# Designing a minibinder against an HD domain-containing protein

The binder covers a surface formed by a few helices and their connecting loops on an HD domain-containing protein from Gemmataceae. This patch mixes small alanines and prolines with larger hydrophobic and polar side chains. The binder is a helical miniprotein of 64 residues. Every structure and binding outcome here is computed, and none is measured.

Target sequence: MLPPNLDTIEQLFTQHGSGAYHGEAVSQLEHALQAAWAAEREGQSVEVVAAALLHDIGHMLADAGELAHLEGRNDFHEEAGANWLRLLFPPSVTEPVRLHVEAKRYLVATDPVYAAKLSPASIQSLELQGGPMSAAECEAFRQNPHFQSAVALRHGDEAAKIPGLRTPDFAHFRRYLTGLIRPQPPAGTIA

Starting binder: MTIAELLSDPELRKLVAELMMEAKKNGGSIIEVWEELRDLKGNISIDTLRRIVERKIKEAKEKQ

This is the structural model for those sequences.
Amino acid sequence: MLPPNLDTIEQLFTQHGSGAYHGEAVSQLEHALQAAWAAEREGQSVEVVAAALLHDIGHMLADAGELAHLEGRNDFHEEAGANWLRLLFPPSVTEPVRLHVEAKRYLVATDPVYAAKLSPASIQSLELQGGPMSAAECEAFRQNPHFQSAVALRHGDEAAKIPGLRTPDFAHFRRYLTGLIRPQPPAGTIA
Amino acid sequence: MTIAELLSDPELRKLVAELMMEAKKNGGSIIEVWEELRDLKGNISIDTLRRIVERKIKEAKEKQ
């Protein structure tokens, strides 16, 4: 797998994002674009829109191909994606990505309307991921500096499953990514 | 029935939401309802859920 840069990220979505998303009627690319667009329409920050676009990138990484072989088990795609993305983006982008599964667990525990609207795939994965949060888990999660961003991302994620919905394309959202890239070290600095 | 099985049926999912909203409206902790359901380790029924919700509402009123 190539190290992260904007061209590599775009290539993952355009070359590999046509694959089915967790048995839903949308592709990986369609899901990502719909999630980013949901966040944008809600007036979310640049960081949350970017995080929504990128949140499932862990499914498309080379190591995630091996994790997909274990489908039916928790694949930890949010960890894999966040770990890869942190090489390029700050925590304000990568931590909502890392936390978006925990945000599902939080919302199920605290918001009955949200729980009623979960897709079948999200329900199946919920149990593998630890189920609804306990009271102690909810309190700890609310203290996370990225709590609000993770919850906002999760709402977009759950809404991003509409077959045939027209959205802005990847190029539209690539503009959000450009301004968020961390300063990168020069090549060849390791002795 | 597990929590996942309970939520997988659209009609049961709506009933769960209604019962949890009832608990919240009356001061009961829906987080504690979920915790009790998890502690049943897959022995959940709608009747069990109703009894838990009723108890949490009663406990909340007694603490007021």
């Amino acid at each position: 797998m190539l190290p992260p840069n904007l061209d590599t990220i775009e290539q993952l979505f355009t070359q590999h994002g046509s694959g089915a998303y967790h048995g839903e009627a949308v592709s990986q690319l369609e899901h990502a674009l719909q999630a980013a667009w949901a966040a944008e329409r809600e007036g979310q920050s640049v960081e949350v829109v970017a995080a929504a676009l990128l949140h499932d990138i862990g499914h498309m990484l080379a190591d995630a191909g091996e994790l997909a072989h274990l489908e039916g088990r928790n694949d930890f795609h949010e960890e894999a994606g966040a770990n890869w993305l942190r090489l390029l983006f700050p925590p304000s982008v990568t931590e909502p990505v890392r936390l978006h599964v925990e945000a599902k667990r939080y919302l199920v525990a605290t918001d009955p309307v949200y729980a009623a609207k979960l897709s079948p795939a999200s329900i199946q994965s919920l149990e593998l991921q630890g189920g609804p949060m306990s009271a102690a888990e909810c309190e700890a999660f609310r203290q996370n500096p990225h709590f609000q961003s993770a919850v906002a991302l999760r709402h977009g994620d759950e809404a991003a499953k509409i077959p045939g919905l027209r959205t802005p394309d990847f190029a539209h959202f690539r503009r959000y990514l450009t301004g968020l890239i961390r300063p990168q070290p020069p090549a060849g600095t390791i002795a | 029935m597990t929590i996942a099985e309970l939520l997988s049926d659209p009609e049961l999912r709506k009933l769960v939401a209604e019962l949890m909203m009832e608990a919240k409206k009356n001061g009961g902790s829906i987080i504690e309802v979920w915790e009790e359901l998890r502690d049943l380790k897959g022995n959940i029924s709608i009747d069990t859920l109703r009894r838990i919700v009723e108890r949490k509402i009663k406990e909340a009123k007694e603490k007021q």

Each round makes one mutation in the best design so far and is judged against that design.

## Where helices 2 and 3 meet the target

The first round is I31Y. In the binder's helix 3, I31 lies against the target's T110, A135 and C138. Should this mutation be avoided? Yes, predicted binding drops sharply. The variant has no reliable docked position, perhaps because a tyrosine ring cannot fit the space that isoleucine fills.

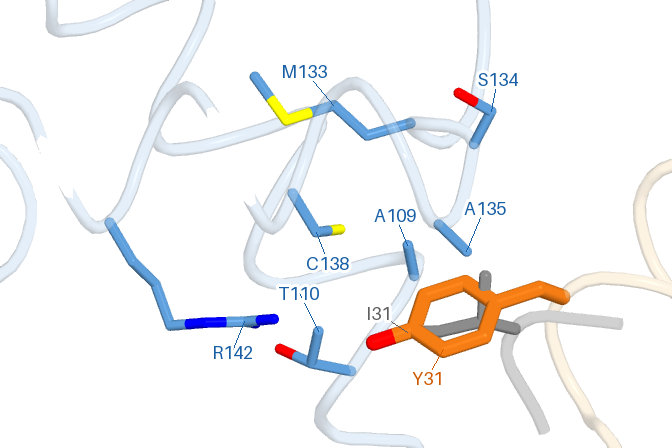
I31Y near target T110, A135 and C138, with the old side chain gray, the new one orange and target residues blue. These views use one predicted model apiece and draw its polar contacts as dashes; the text follows the consensus of the predictions, so the two can differ.

M20G removes a side chain in binder helix 2 that rests on the target's P112. Is the binder predicted to bind better with it? No, far worse, and its placement becomes uncertain. Glycine offers the proline ring no side chain to touch, and its flexibility may also loosen the helix.

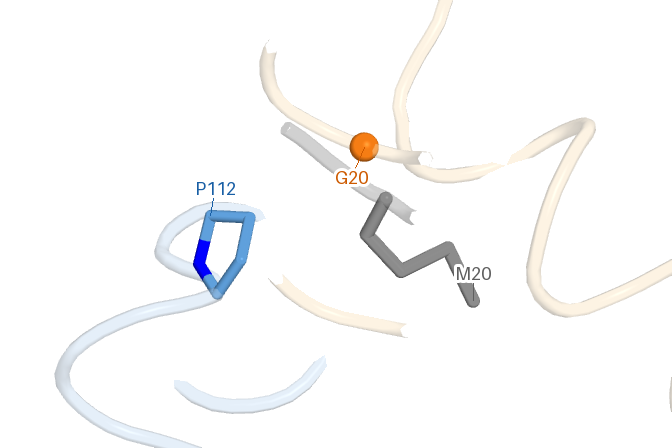
M20G beside target P112.

One turn earlier, the binder's A17 only grazes the target's P112 and A116. What does A17V do to predicted binding? It strengthens it greatly. Valine sits firmly against both residues, suggesting that its extra methyl groups fill a gap. Nearby, binder R13 trades a hydrogen bond to the backbone of target A116 for one to L118, while binder R38 comes close to the target's likewise positive R105. A17V is carried forward.

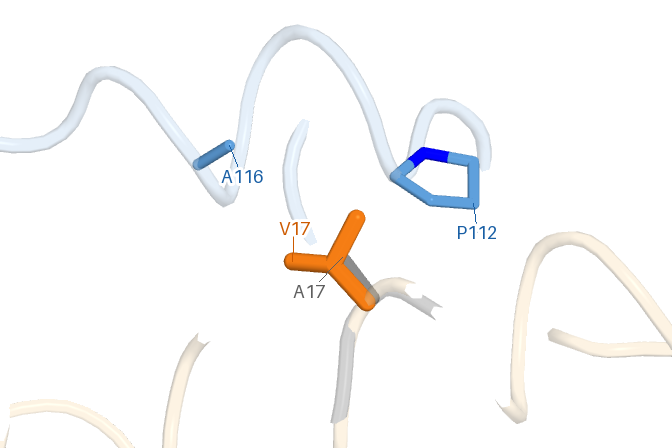
A17V with target P112 and A116.

I31K puts a positive charge where isoleucine touches the target's T110, A135 and C138. Would you expect it to destabilise the complex? Yes, the complex is likely much less stable, and no convincing arrangement emerges. Lysine probably pays for shedding water in a largely nonpolar niche.

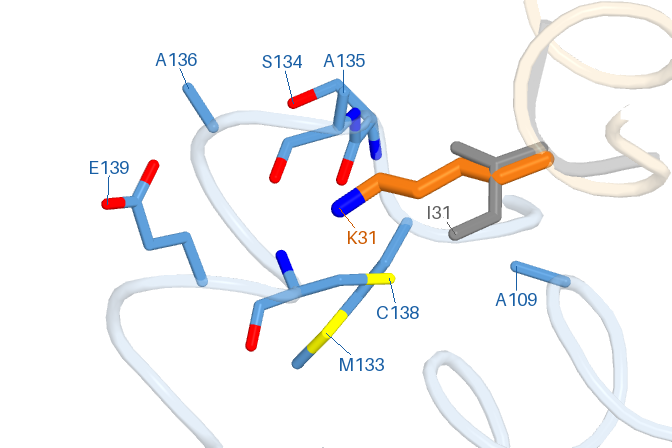
I31K, overlaid on the earlier design's pose, near target A109, A135 and C138.

I31Y now returns with V17 present, again replacing the isoleucine that meets target T110, A135 and C138. Is it tolerated without loss of predicted affinity? No, much is lost, and the binder again finds no dependable placement. A better fit on helix 2 apparently cannot make up for an aromatic ring here.

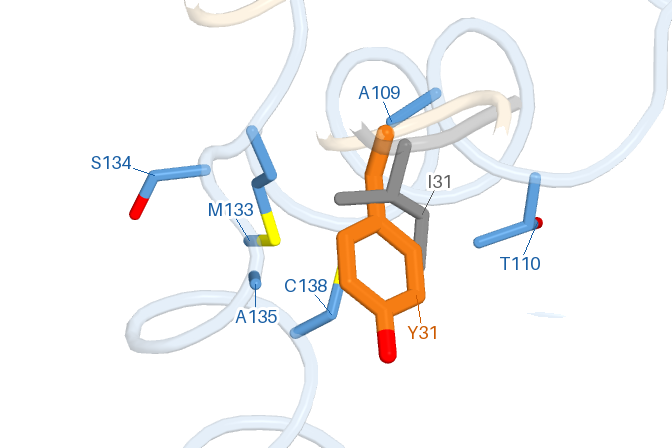
I31Y among target A109, T110, A135 and C138.

M20G is also repeated, removing methionine's contact with target P112, which binder V17 now touches too. After this mutation, how well is the binder expected to bind? Probably far less well than before, with no trustworthy docking. Valine does not seem to make the methionine dispensable.

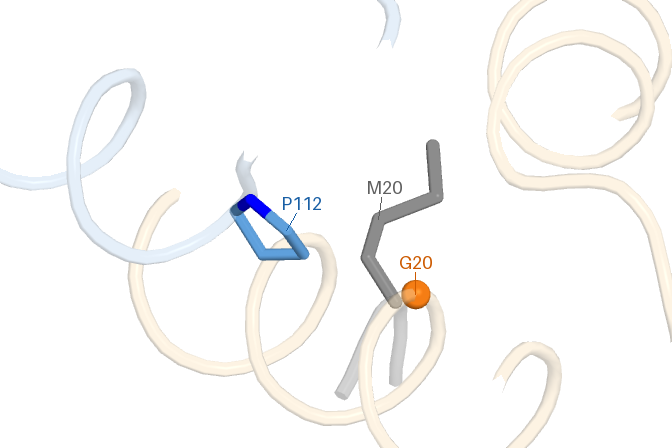
M20G next to target P112.

## Along helix 3

The binder's R38 leans on target P132 and hydrogen-bonds to its backbone, but also sits near the positive R105. Should R38G be avoided? Yes, predicted binding falls steeply. Glycine makes no lasting contact with the target. Binder E35 lets go of S134 and A135, and binder I31 leaves T110, although R13 gains backbone bonds elsewhere. Any relief from charge repulsion is probably outweighed by lost contacts and a more flexible helix.

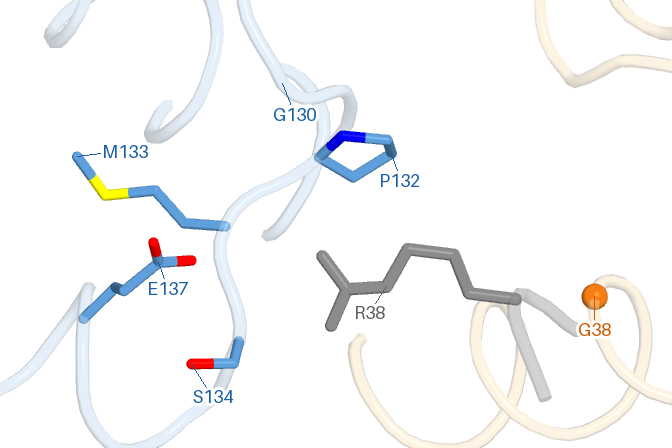
R38G near target P132, M133 and S134.

W34P replaces a binder tryptophan that covers the target's V108, A109 and P132 and hydrogen-bonds to the V108 backbone. Does the modelled binder bind better with it? No, much worse, and it cannot be placed with confidence. Proline removes both the broad ring and its hydrogen-bond donor, and in mid-helix it probably distorts the backbone too.

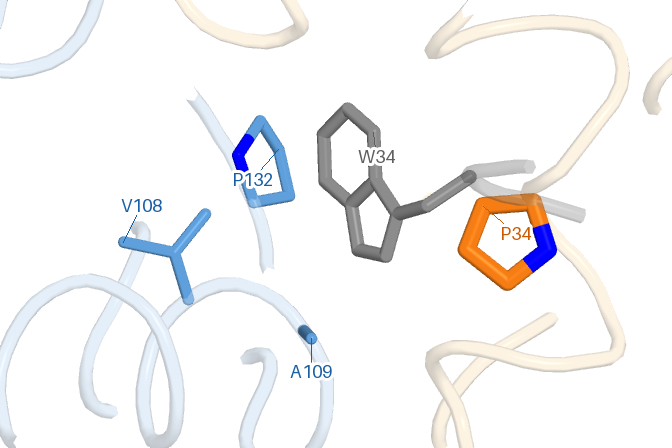
W34P, overlaid on the earlier design's pose, with target V108, A109 and P132.

At the start of the same helix, binder I30 touches the target's T110 and P112. What does I30P do to predicted binding? It plainly strengthens it. Proline keeps only the T110 contact, but binder I3 gains a backbone hydrogen bond to target E127, and R13 gains bonds to the A115 and A116 backbones. Binder R38 is no longer close to R105, and E35 loses its packing against S134.

Proline suits a helix's first turn, where its missing amide hydrogen costs little, so it may steady the helix and let the binder settle differently. I30P joins A17V in the best design so far.

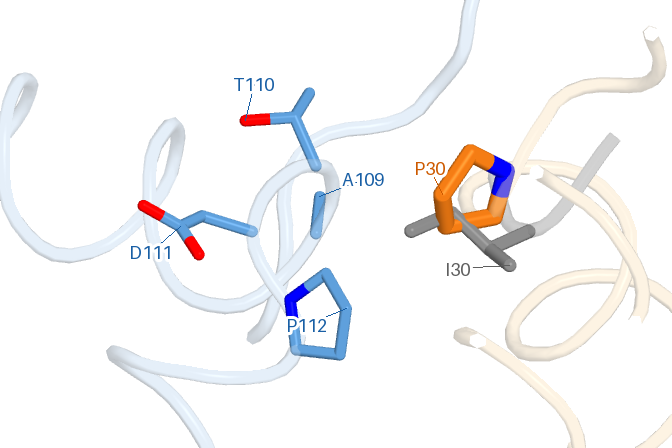
I30P beside target T110 and P112.

## Helix 2 over P112

The binder's M20 now reaches both P112 and A115 on the target. Would you expect M20I to destabilise the complex? Yes, the complex is likely far less stable. Isoleucine keeps P112 but misses A115. Binder V17 also loses A115, K24 loses P112, and I31 loses its backbone hydrogen bond with target A109. Being hydrophobic seems insufficient here, as a shorter, branched side chain may lack methionine's reach.

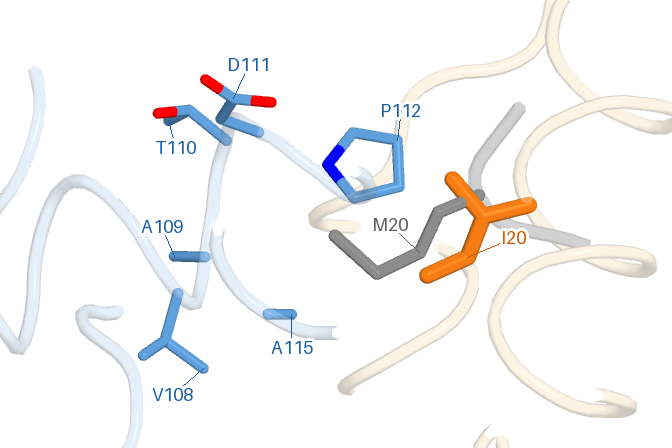
M20I with target T110, P112 and A115.

M20W puts a large ring where methionine meets target P112 and A115. Is it tolerated without loss of predicted affinity? No, the loss is severe, and no credible binding position remains. Tryptophan is probably too wide and rigid for a space that a slender chain can follow.

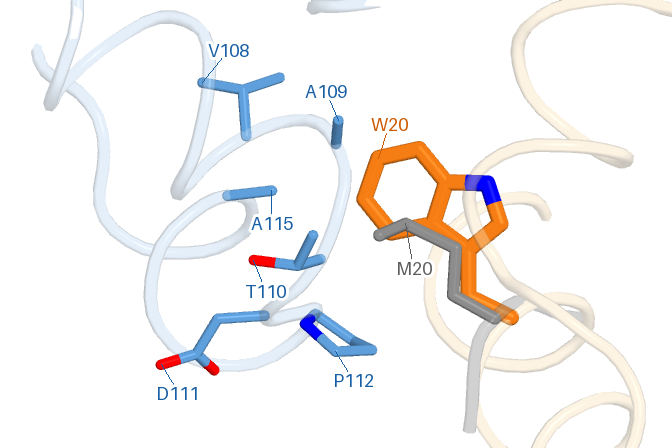
M20W near target V108, P112 and A115.

## The flank around I123 and A116

In binder helix 1, L7 rests against the target's I123, and L7I merely moves its branch point. After this mutation, how well is the binder expected to bind? Probably much less well than before. Isoleucine touches target L126 instead, and binder R13 takes up contact with I123 while losing its bond to A115. The backbone hydrogen bonds from binder I3 and A4 to target E127 disappear, suggesting that the altered shape displaces helix 1.

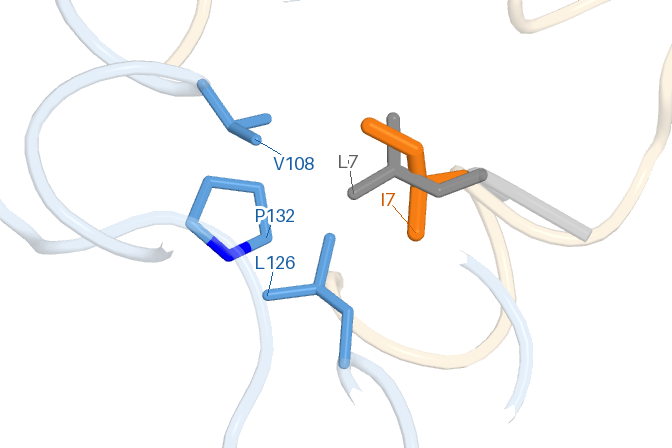
L7I, with the old binder overlaid on the new pose, near target V108, L126 and P132.

The binder's R13 lies against target A116 and hydrogen-bonds to the backbones of A115, A116 and L118. Should R13Q be avoided? Yes, predicted binding drops a long way. Glutamine retains only the bond to A115, and binder A4 loses its bond to target E127. Backbone carbonyls are often exposed where a helix ends, and arginine's long, positive, donor-rich side chain likely serves them better than a short neutral amide.

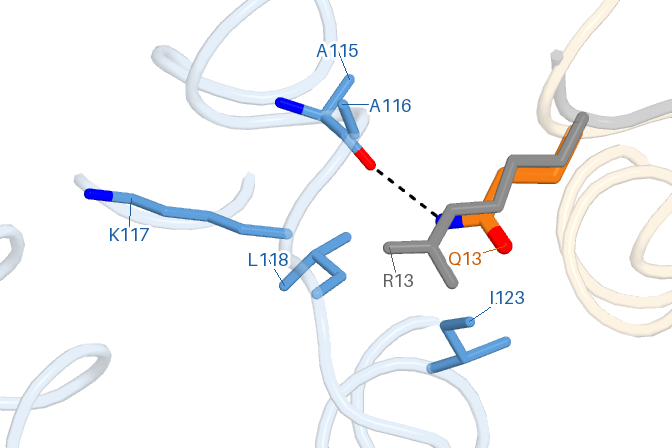
R13Q with target A115, A116 and L118.

V17A restores the original alanine, replacing a valine that now contacts the target's P112, A115 and A116. Is the binder predicted to bind better with it? No, far worse. Alanine still touches P112 and A116 but loses A115. Binder R13 gives up its bonds to A115 and L118, and I31 its bond with A109. As with A17V earlier, valine's bulk appears to help seat the surrounding interface.

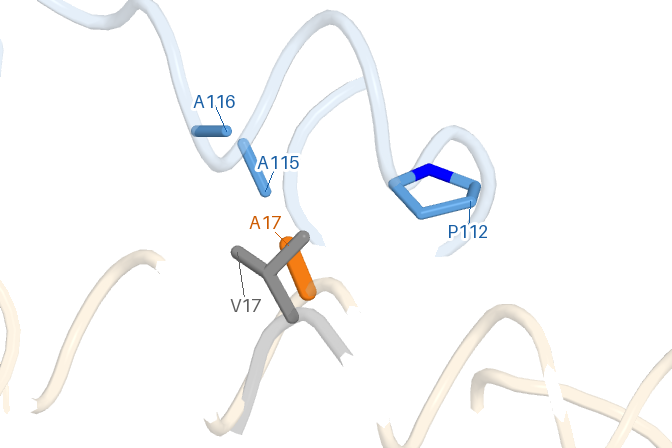
V17A with target P112, A115 and A116.

## Around T110 and P112

M20Q swaps the methionine on target P112 and A115 for a polar side chain of similar length. What does it do to predicted binding? It weakens it greatly. Glutamine holds only P112. Binder P30 now touches that proline too, but I3 and A4 lose their bonds to E127, and R13 its bond to A116. Taken with glycine, isoleucine and tryptophan, this suggests that the site needs length, slimness and nonpolar character together.

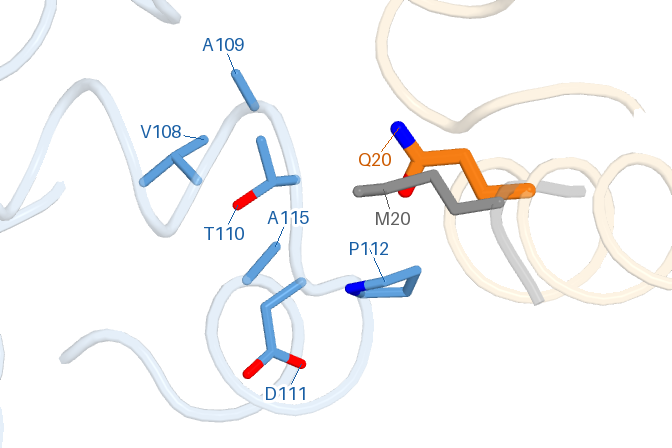
M20Q near target T110, P112 and A115.

P30R replaces the binder proline that sits on the target's T110. Would you expect it to destabilise the complex? Yes, the complex is likely greatly destabilised, with no well-defined docking. Arginine gives up proline's rigidity and brings a long, charged chain to a spot where compact nonpolar residues fare better, and either could be responsible.

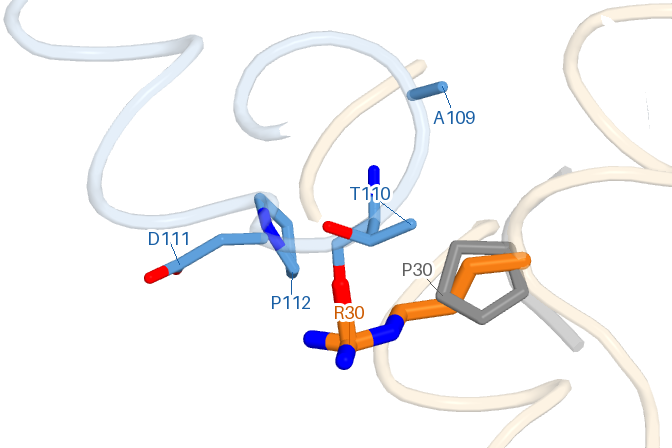
P30R beside target T110, D111 and P112.

## What this target wants from a binder

The best design overall carries A17V and I30P. It is predicted to bind far better than the starting binder, and its interface is modelled with confidence.

Final binder: MTIAELLSDPELRKLVVELMMEAKKNGGSPIEVWEELRDLKGNISIDTLRRIVERKIKEAKEKQ

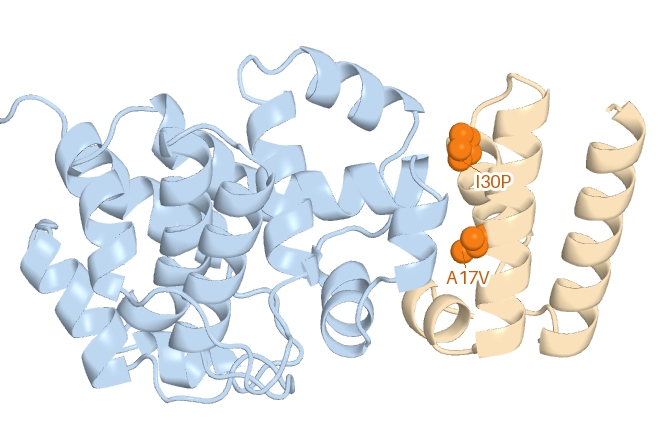
The whole final complex, with the target pale blue, the binder pale orange and the side chains that differ from the start as orange spheres.

The predictions favor closely fitted nonpolar side chains around the target's P112, A115 and A116: valine at binder position 17 and methionine at 20, with M21 and K24 also touching P112. On helix 3, they favor proline at 30 against T110, isoleucine at 31 among A109, T110, A135 and C138, and tryptophan at 34 over V108, A109 and P132.

The preferred hydrogen bonds go mostly to the target's backbone, notably from binder R13 to A115, A116 and L118, and from W34 to V108. Leucine at 7 is favored against I123, with the start of helix 1 bonded to E127. Arginine beats glycine at 38, although that comparison predates I30P and R38 is not among the final design's contacts.

The predictions argue against bulky rings at 20 or 31, positive charge at 30 or 31, glycine at 20 or 38, and proline at 34 in mid-helix. They also disfavor the mild-looking L7I, R13Q, V17A, M20I and M20Q, so this surface appears to select for exact shape and reach as well as chemical class.